The target was the cobalamin biosynthesis protein CbiG from Lutibaculum baratangense.

Target sequence: MTPMPEDRLIVAAGFGMRREVGTSELVALFNSALAQSGLERDAISCFATLTDRTALPAFRAAVIHFGAATRIVTRGEMARVKHRIVTHSPEVERLYGVGSVAEAVALIAAGSDSQILLPRIVSPAATCALAAPPA

Starting nanobody, numbered sequentially along its chain: EVQLVESGGGTVQPGGSLRLSCEVSGTGFRIIRYGWDRQAPGKQRELVATINILGYTKYADSVKGRFAISRDKDKNTVYLEMNNLKPEDTAVYYCDVRFFDADTGEPYNSWGQGTQVTVSS

Predicted complex (target, then binder):
Amino acid sequence: MTPMPEDRLIVAAGFGMRREVGTSELVALFNSALAQSGLERDAISCFATLTDRTALPAFRAAVIHFGAATRIVTRGEMARVKHRIVTHSPEVERLYGVGSVAEAVALIAAGSDSQILLPRIVSPAATCALAAPPA
Amino acid sequence: EVQLVESGGGTVQPGGSLRLSCEVSGTGFRIIRYGWDRQAPGKQRELVATINILGYTKYADSVKGRFAISRDKDKNTVYLEMNNLKPEDTAVYYCDVRFFDADTGEPYNSWGQGTQVTVSS
Repeated sequence: MTPMPEDRLIVAAGFGMRREVGTSELVALFNSALAQSGLERDAISCFATLTDRTALPAFRAAVIHFGAATRIVTRGEMARVKHRIVTHSPEVERLYGVGSVAEAVALIAAGSDSQILLPRIVSPAATCALAAPPA
Repeated sequence: EVQLVESGGGTVQPGGSLRLSCEVSGTGFRIIRYGWDRQAPGKQRELVATINILGYTKYADSVKGRFAISRDKDKNTVYLEMNNLKPEDTAVYYCDVRFFDADTGEPYNSWGQGTQVTVSS
């Protein structure tokens, strides 16, 4: 086993998606998240989403397109980060118990003390947020 | 509300150095990234450098190797160290910061008033 280099920050992209989302929409949305945060693709350690969204063809295609590792997040895990979410949708809160799925899954993927780096951004059928450990 | 206070501009001879700073103050926001833009007479405003809160930096090609952006996370302050200055670096330099509202997540940008940098022989 190759030793890990010195401490590596986990920067995670979290996605909320409707089932009809297209691949090109996800690609454009993630590229927008990079632009708005001042990051390049190589800064992002993984793509995260909910268990029941990981098999969506568009998500799988986007993961392949960017060569991304994935983090599957359960609804139970999202409850642990409710207090760290900054974007609050009443409809999403009612359905999922958290104000933003994208923010929640990014926070879980980025670790137990993670913070929002880029709040949820929106496209017609998807959302994306970025999270990282404290700087 | 957010306030940006820029300083450090001035006049120098070619080859000289200046250090710009921009202090961000106020409450109710989180910073996404800091940046510096510049506008030379008769030219469009251009992005010079950015640094995000993880320390990832980007530079315009025209300043790479001569300018260095950095920040003091404890003071919400961004710096631009400008070395080996050339007459074409003469411009008004603007602090350009992207934020989000800490309670709602709403993103926005704010710019400083600008500070003049003049490089003349």

Nothing was measured in a laboratory: every structure and outcome here is a computed prediction.

The first design made the change A102Y in the binder's CDR3, and predicted affinity decreased. Neither the starting nanobody nor this variant could be placed reliably on the target, so no contacts explain why the large aromatic ring fared worse than a methyl group.

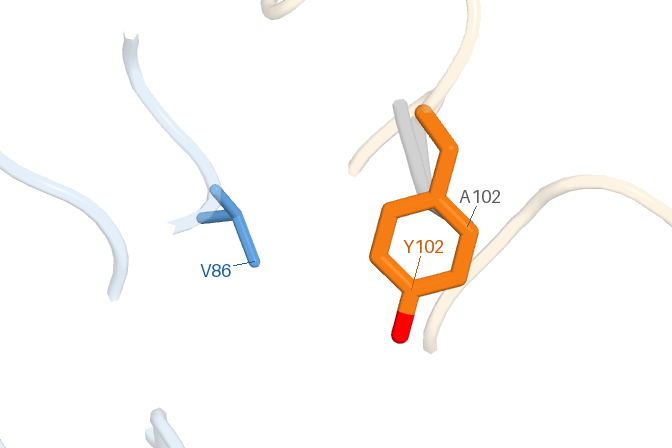
A102Y near target Val86, with the old side chain in gray, the new one in orange and the target in blue. Each close-up shows one of several predicted models, with close polar atoms joined by dashes; only those that persist from model to model count as bonds in the text.

K58N+F100V, in CDR2 and CDR3, also lowered predicted affinity relative to the start. The pair removed a positive charge and an aromatic ring, but the binding position remained uncertain and the loss could not be traced to either.

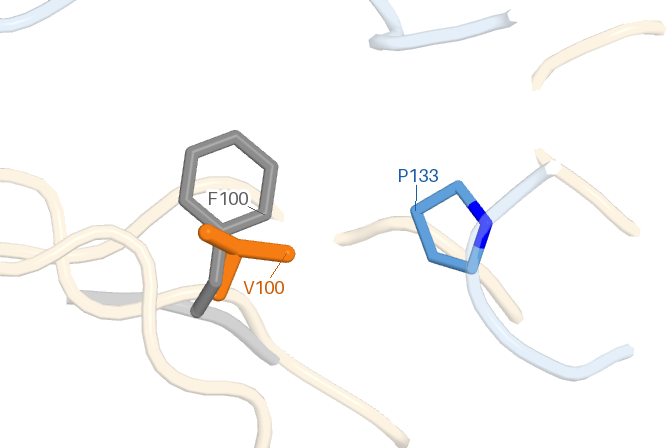
F100V near target Pro133, with the old binder laid onto the new pose.

With R33L in CDR1, predicted affinity increased greatly. The binder now took up a well-defined position, with Leu33 resting against target Ser37 and Gly38, where a helix gives way to a loop. A compact nonpolar side chain probably fitted against these small residues better than a long, charged arginine, which is costly to remove from water. This became the best design so far.

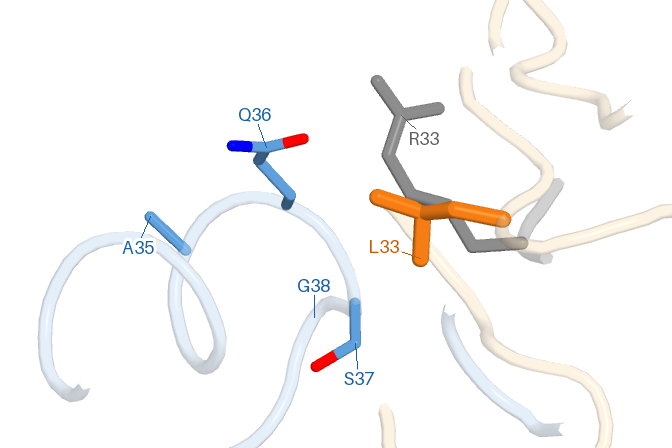
R33L beside target Ala35, Gln36, Ser37 and Gly38.

Adding I32V+R98K, in CDR1 and CDR3, decreased predicted affinity. Binder Ile32 had reached target Ser37 and Leu118, whereas the shorter valine reached only Ser37. Lysine lay against target Gln36 without the hydrogen bond that Arg98 had made, and binder Phe100 lost contact with target Ile116. Both changes were conservative, yet each gave up an interaction.

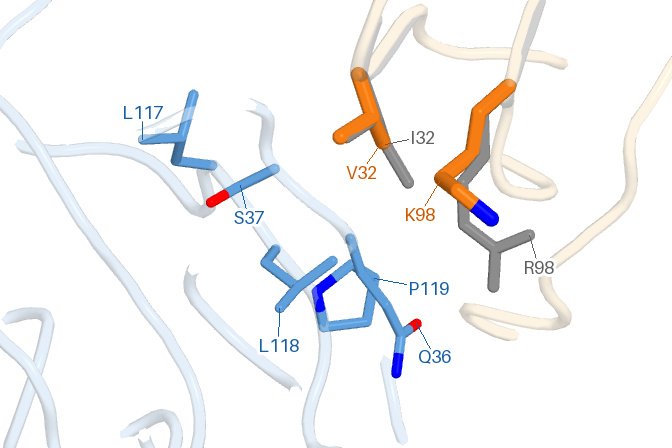
I32V+R98K with target Gln36, Ser37 and Leu117 to Pro119.

At the same positions, I32N+R98N caused a large decrease in predicted affinity. The binder no longer had a dependable placement. A polar amide is probably a poor partner for target Leu118, which Ile32 had covered, although the simultaneous loss of the binder's arginine may also have contributed.

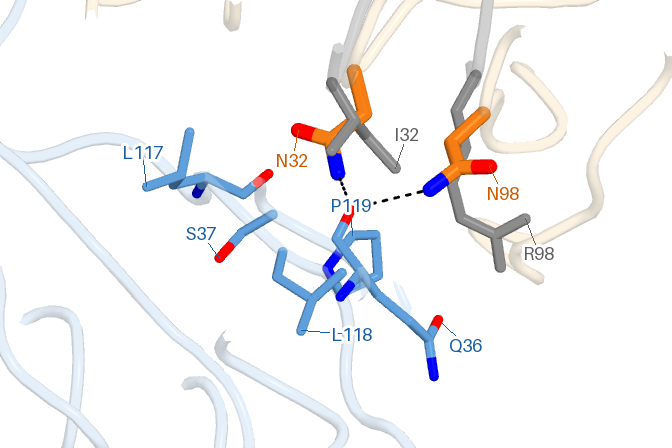
I32N+R98N with target Gln36, Ser37 and Leu117 to Pro119.

G105Q in CDR3 reduced predicted affinity. The glycine had only grazed target Val86, Thr87 and Pro119, while glutamine leaned on Thr87 and hydrogen-bonded to the His88 backbone. Binder Ile32 and Leu54 also gained contacts, with target Pro119 and Leu9 respectively. However, Ile32 left target Ser37, and hydrogen bonds disappeared between binder Arg30 and target Gln115, and between binder Asn52 and the target's Gly38 backbone. These distant losses may have outweighed the gains.

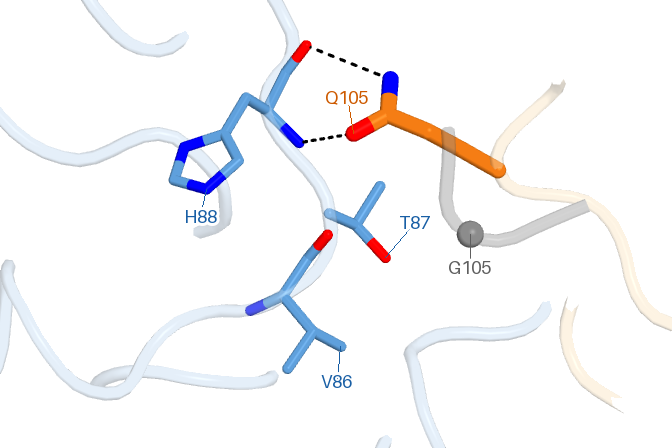
G105Q beside target Val86, Thr87 and His88, with the old binder laid onto the new pose.

The next design carried R30W in CDR1, and predicted affinity fell sharply. Arg30 had donated hydrogen bonds to target Gln115 and the backbone of Ile116; with tryptophan, the complex could not be modelled with confidence. The bulky, rigid ring may have been hard to accommodate where a flexible chain had lain.

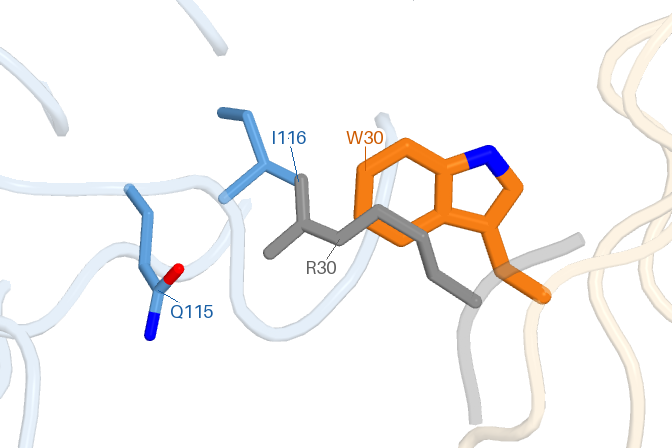
R30W near target Gln115 and Ile116.

A102M+D103N in CDR3 brought a decrease in predicted affinity. Before and after, both positions merely brushed target Val86, with position 103 also skimming His88. Elsewhere, binder Leu54 gained target Leu9, but binder Leu33 lost target Ser37, and binder Arg30 and Lys58 lost their hydrogen bonds to the target backbone at Ile116 and Leu39. The cost therefore seemed indirect.

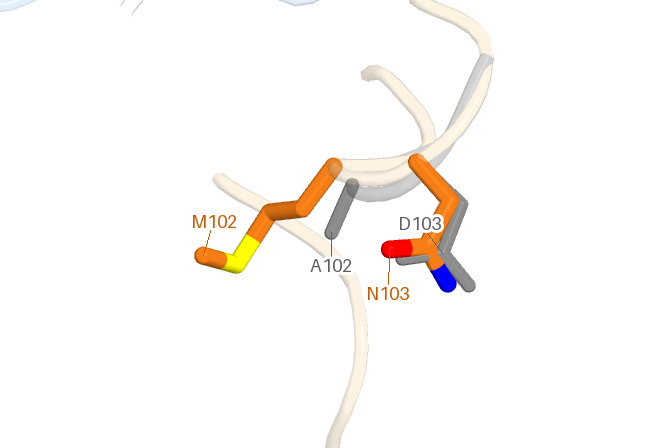
A102M+D103N, with no target residue close enough to be drawn.

With I32S+Y56L, in CDR1 and CDR2, predicted affinity dropped steeply. Ile32 had sat against target Ser37 and Leu118, and Tyr56 against target Leu39 and Ala43. Afterwards, no reliable binding position remained. Shrinking side chains at two nonpolar patches plausibly removed too much buried surface, though their shares could not be separated.

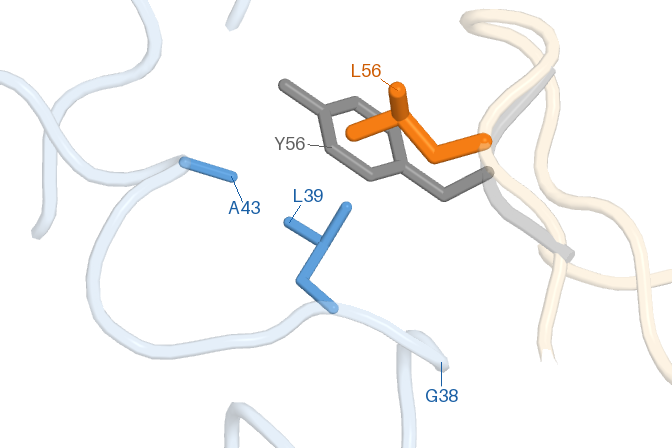
Y56L near target Gly38, Leu39 and Ala43.

R98Q alone greatly decreased predicted affinity. The shorter, neutral glutamine hardly reached target Gln36, to which arginine had hydrogen-bonded, and binder Ile32 came away from target Ser37. With no new contact to compensate, the hold on this end of the target helix may have loosened.

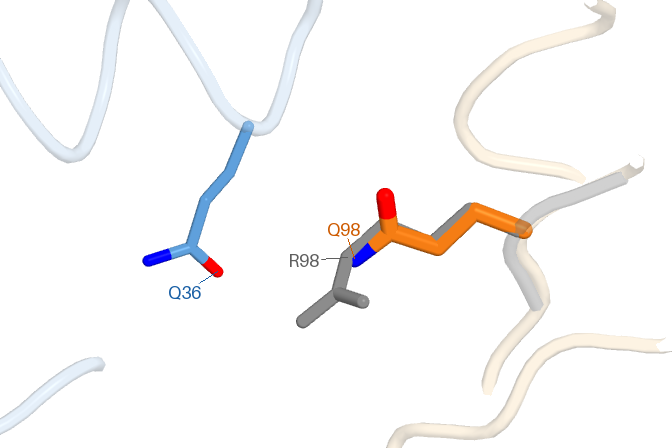
R98Q beside target Gln36.

L33M+Y56Q likewise produced a large drop in predicted affinity. Methionine traded leucine's close fit for glancing contacts along target Ala35 to Gly38, and glutamine only skimmed the Leu39 and Ala43 patch that tyrosine had covered. Binder Asn52 and Lys58 also lost hydrogen bonds to the backbone of target Ser37 and Leu39. The more flexible replacements may have failed to hold these neighbours in place.

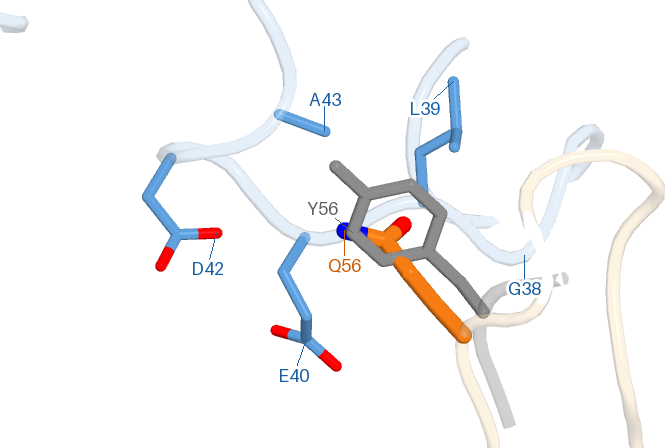
Y56Q with target Gly38, Leu39, Glu40, Asp42 and Ala43.

L33I+Y56F decreased predicted affinity. Phenylalanine kept the contacts with target Leu39 and Ala43, and binder Leu54 picked up target Leu9. Isoleucine, which branches closer to the backbone than leucine, made only faint contact with target Gln36 to Gly38. That suggested a shape problem at position 33, although a cost from losing the tyrosine hydroxyl could not be excluded.

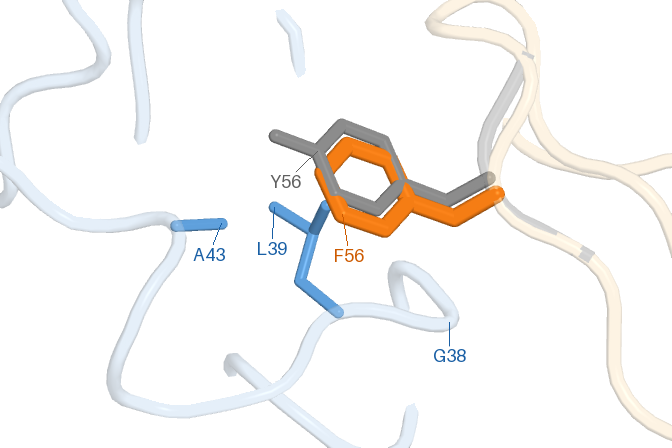
Y56F beside target Gly38, Leu39 and Ala43.

R30L+P107H, in CDR1 and CDR3, increased predicted affinity. Pro107 had made no lasting contact, but histidine settled against target Leu118, Pro119 and Ile121 and hydrogen-bonded to the backbone of Pro119 and Arg120. Its ring offers both a flat face and polar nitrogens, which suits a nonpolar stretch with exposed backbone. Leu30 gave up arginine's hydrogen bonds and met target Pro119.

Binder Ile32 also shifted from target Ser37 to Pro119, while binder Asn52 lost its bond to target Gly38 and binder Phe100 left target Ile116. The histidine's contacts offered a plausible explanation, but neither change was tested alone. Both joined Leu33 in the best design so far.

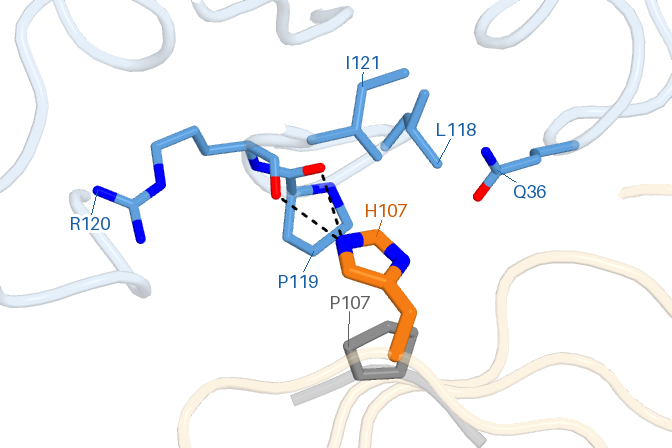
P107H with target Gln36 and Leu118 to Ile121.

On that new background, L54I+Y56K in CDR2 lowered predicted affinity. Ile54 preserved leucine's contacts with target Leu117 and Ala132. Tyr56 had covered target Pro5, Leu39 and Ala43, of which lysine retained only Leu39. A narrow, charged chain was probably a poor substitute for a broad ring on this nonpolar surface.

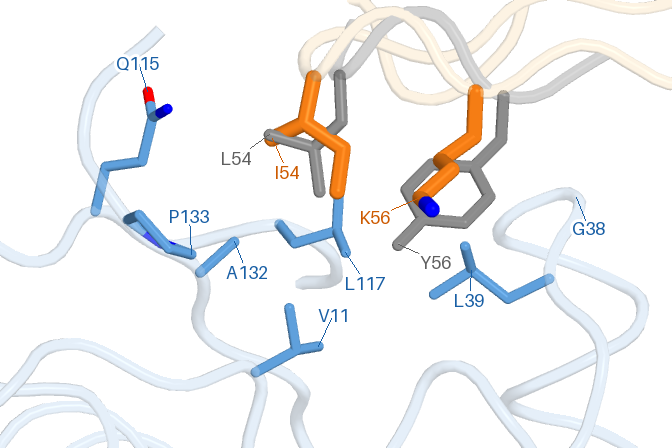
L54I+Y56K among target residues including Val11, Leu39, Leu117 and Ala132.

When T57Y+H107N was tried, in CDR2 and CDR3, predicted affinity went down. Tyr57 found target Met4, where threonine had had no regular partner. Asn107, however, lost histidine's backbone hydrogen bonds and only brushed target Gln36, Leu118, Pro119 and Ile121, while binder Lys58 came away from target Gly38. This supported the idea that the histidine ring mattered.

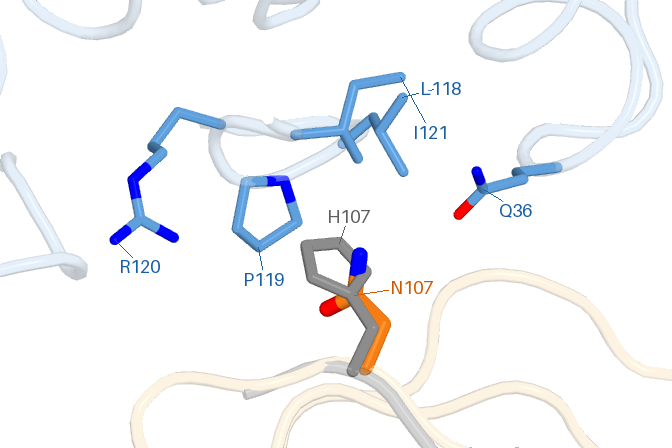
H107N with target Gln36 and Leu118 to Ile121.

F99Y+G105Q in CDR3 raised predicted affinity. Position 99 had no persistent target contact with either ring. Gln105, replacing a glycine that by now had none either, lay against target Thr87 and His88 and hydrogen-bonded to the His88 backbone. Unlike the earlier G105Q design, this one lost no contacts elsewhere; those sacrificed then had already gone with R30L+P107H. The altered background may have let glutamine pay off, though an indirect contribution from Tyr99 remained possible. Both changes were carried forward.

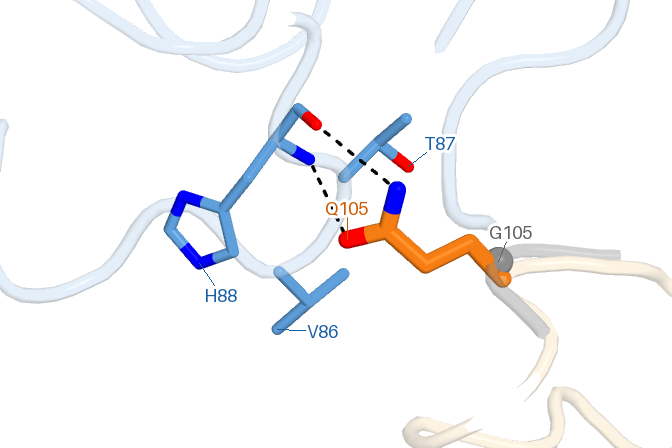
G105Q beside target Val86, Thr87 and His88.

E106Q in CDR3 left predicted affinity about the same. Neither glutamate nor glutamine engaged the target consistently, so the negative charge appeared to matter little. The change was not kept.

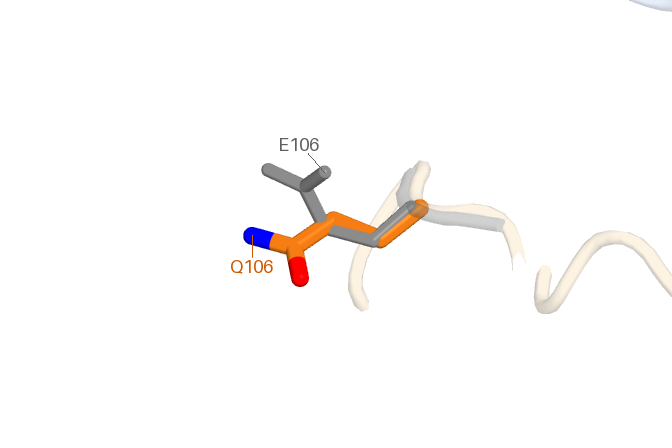
E106Q, with no target residue close enough to be drawn.

With R98S+A102Y, predicted affinity was essentially unchanged. Serine gave up arginine's packing and hydrogen bond with target Gln36, and binder Leu33 lost target Ser37, but Tyr102 gained a contact with target Val86 that alanine had lacked. That gain may have offset the losses, or the added CDR3 contacts may have made Arg98 less important than when R98Q was tried. The pair was not adopted.

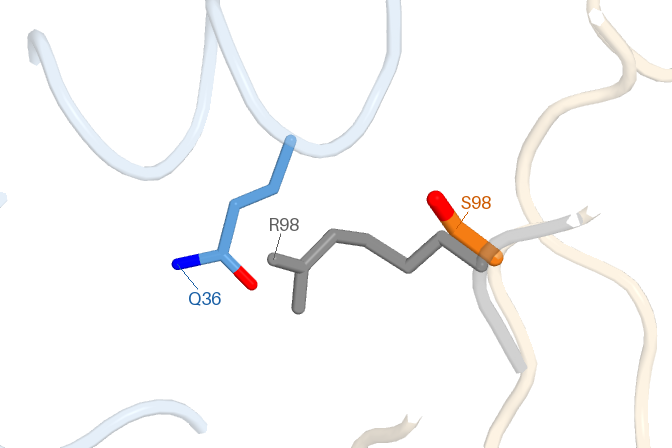
R98S near target Gln36.

The best design overall combined R30L+R33L+F99Y+G105Q+P107H, with a confidently modelled interface and far higher predicted affinity than the start.

Final sequence: EVQLVESGGGTVQPGGSLRLSCEVSGTGFLIILYGWDRQAPGKQRELVATINILGYTKYADSVKGRFAISRDKDKNTVYLEMNNLKPEDTAVYYCDVRYFDADTQEHYNSWGQGTQVTVSS

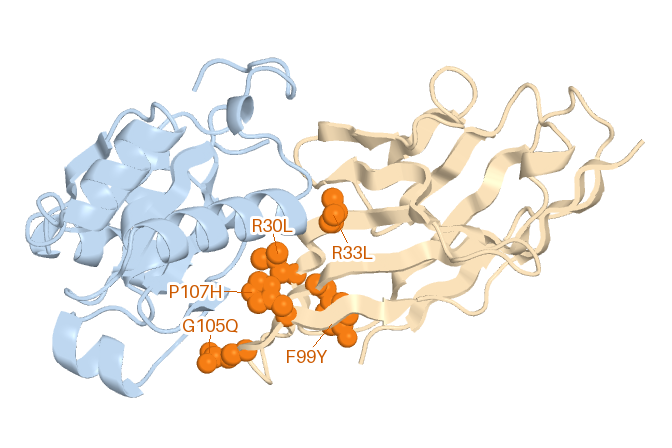
The whole final complex, with the target in pale blue, the binder in pale orange and side chains that differ from the start as orange spheres.

Taken together, the predictions favored close nonpolar packing supported by hydrogen bonds to the target's backbone. At target Ser37 and Gly38, they favored leucine at binder position 33, the only improvement isolated by a single change. Nearby, binder Tyr56 supplied a ring for target Leu39 and Ala43, and binder Asn52 and Lys58 bonded to the backbone, with Lys58 also forming a salt bridge to target Glu40. Binder Arg98 reached target Gln36, and was replaced without a predicted loss only alongside Tyr102.

Along target Leu117 to Ile121, the favored design placed the nonpolar side chains of Leu30, Ile32, Ile53, Leu54 and Phe100, together with His107, which both packed and hydrogen-bonded. Binder Gln105 added a polar link to the target's His88 loop, but was favored only in the company of Leu30, Tyr99 and His107.

The predictions argued against arginine at binder position 33, tryptophan at 30 and glutamine at 98. Less directly, because the changes came in pairs, they disfavored smaller or polar residues at 32, methionine or isoleucine at 33, nonaromatic residues at 56 and asparagine at 107. A new contact was no guarantee of higher predicted affinity, and had to be weighed against those it displaced.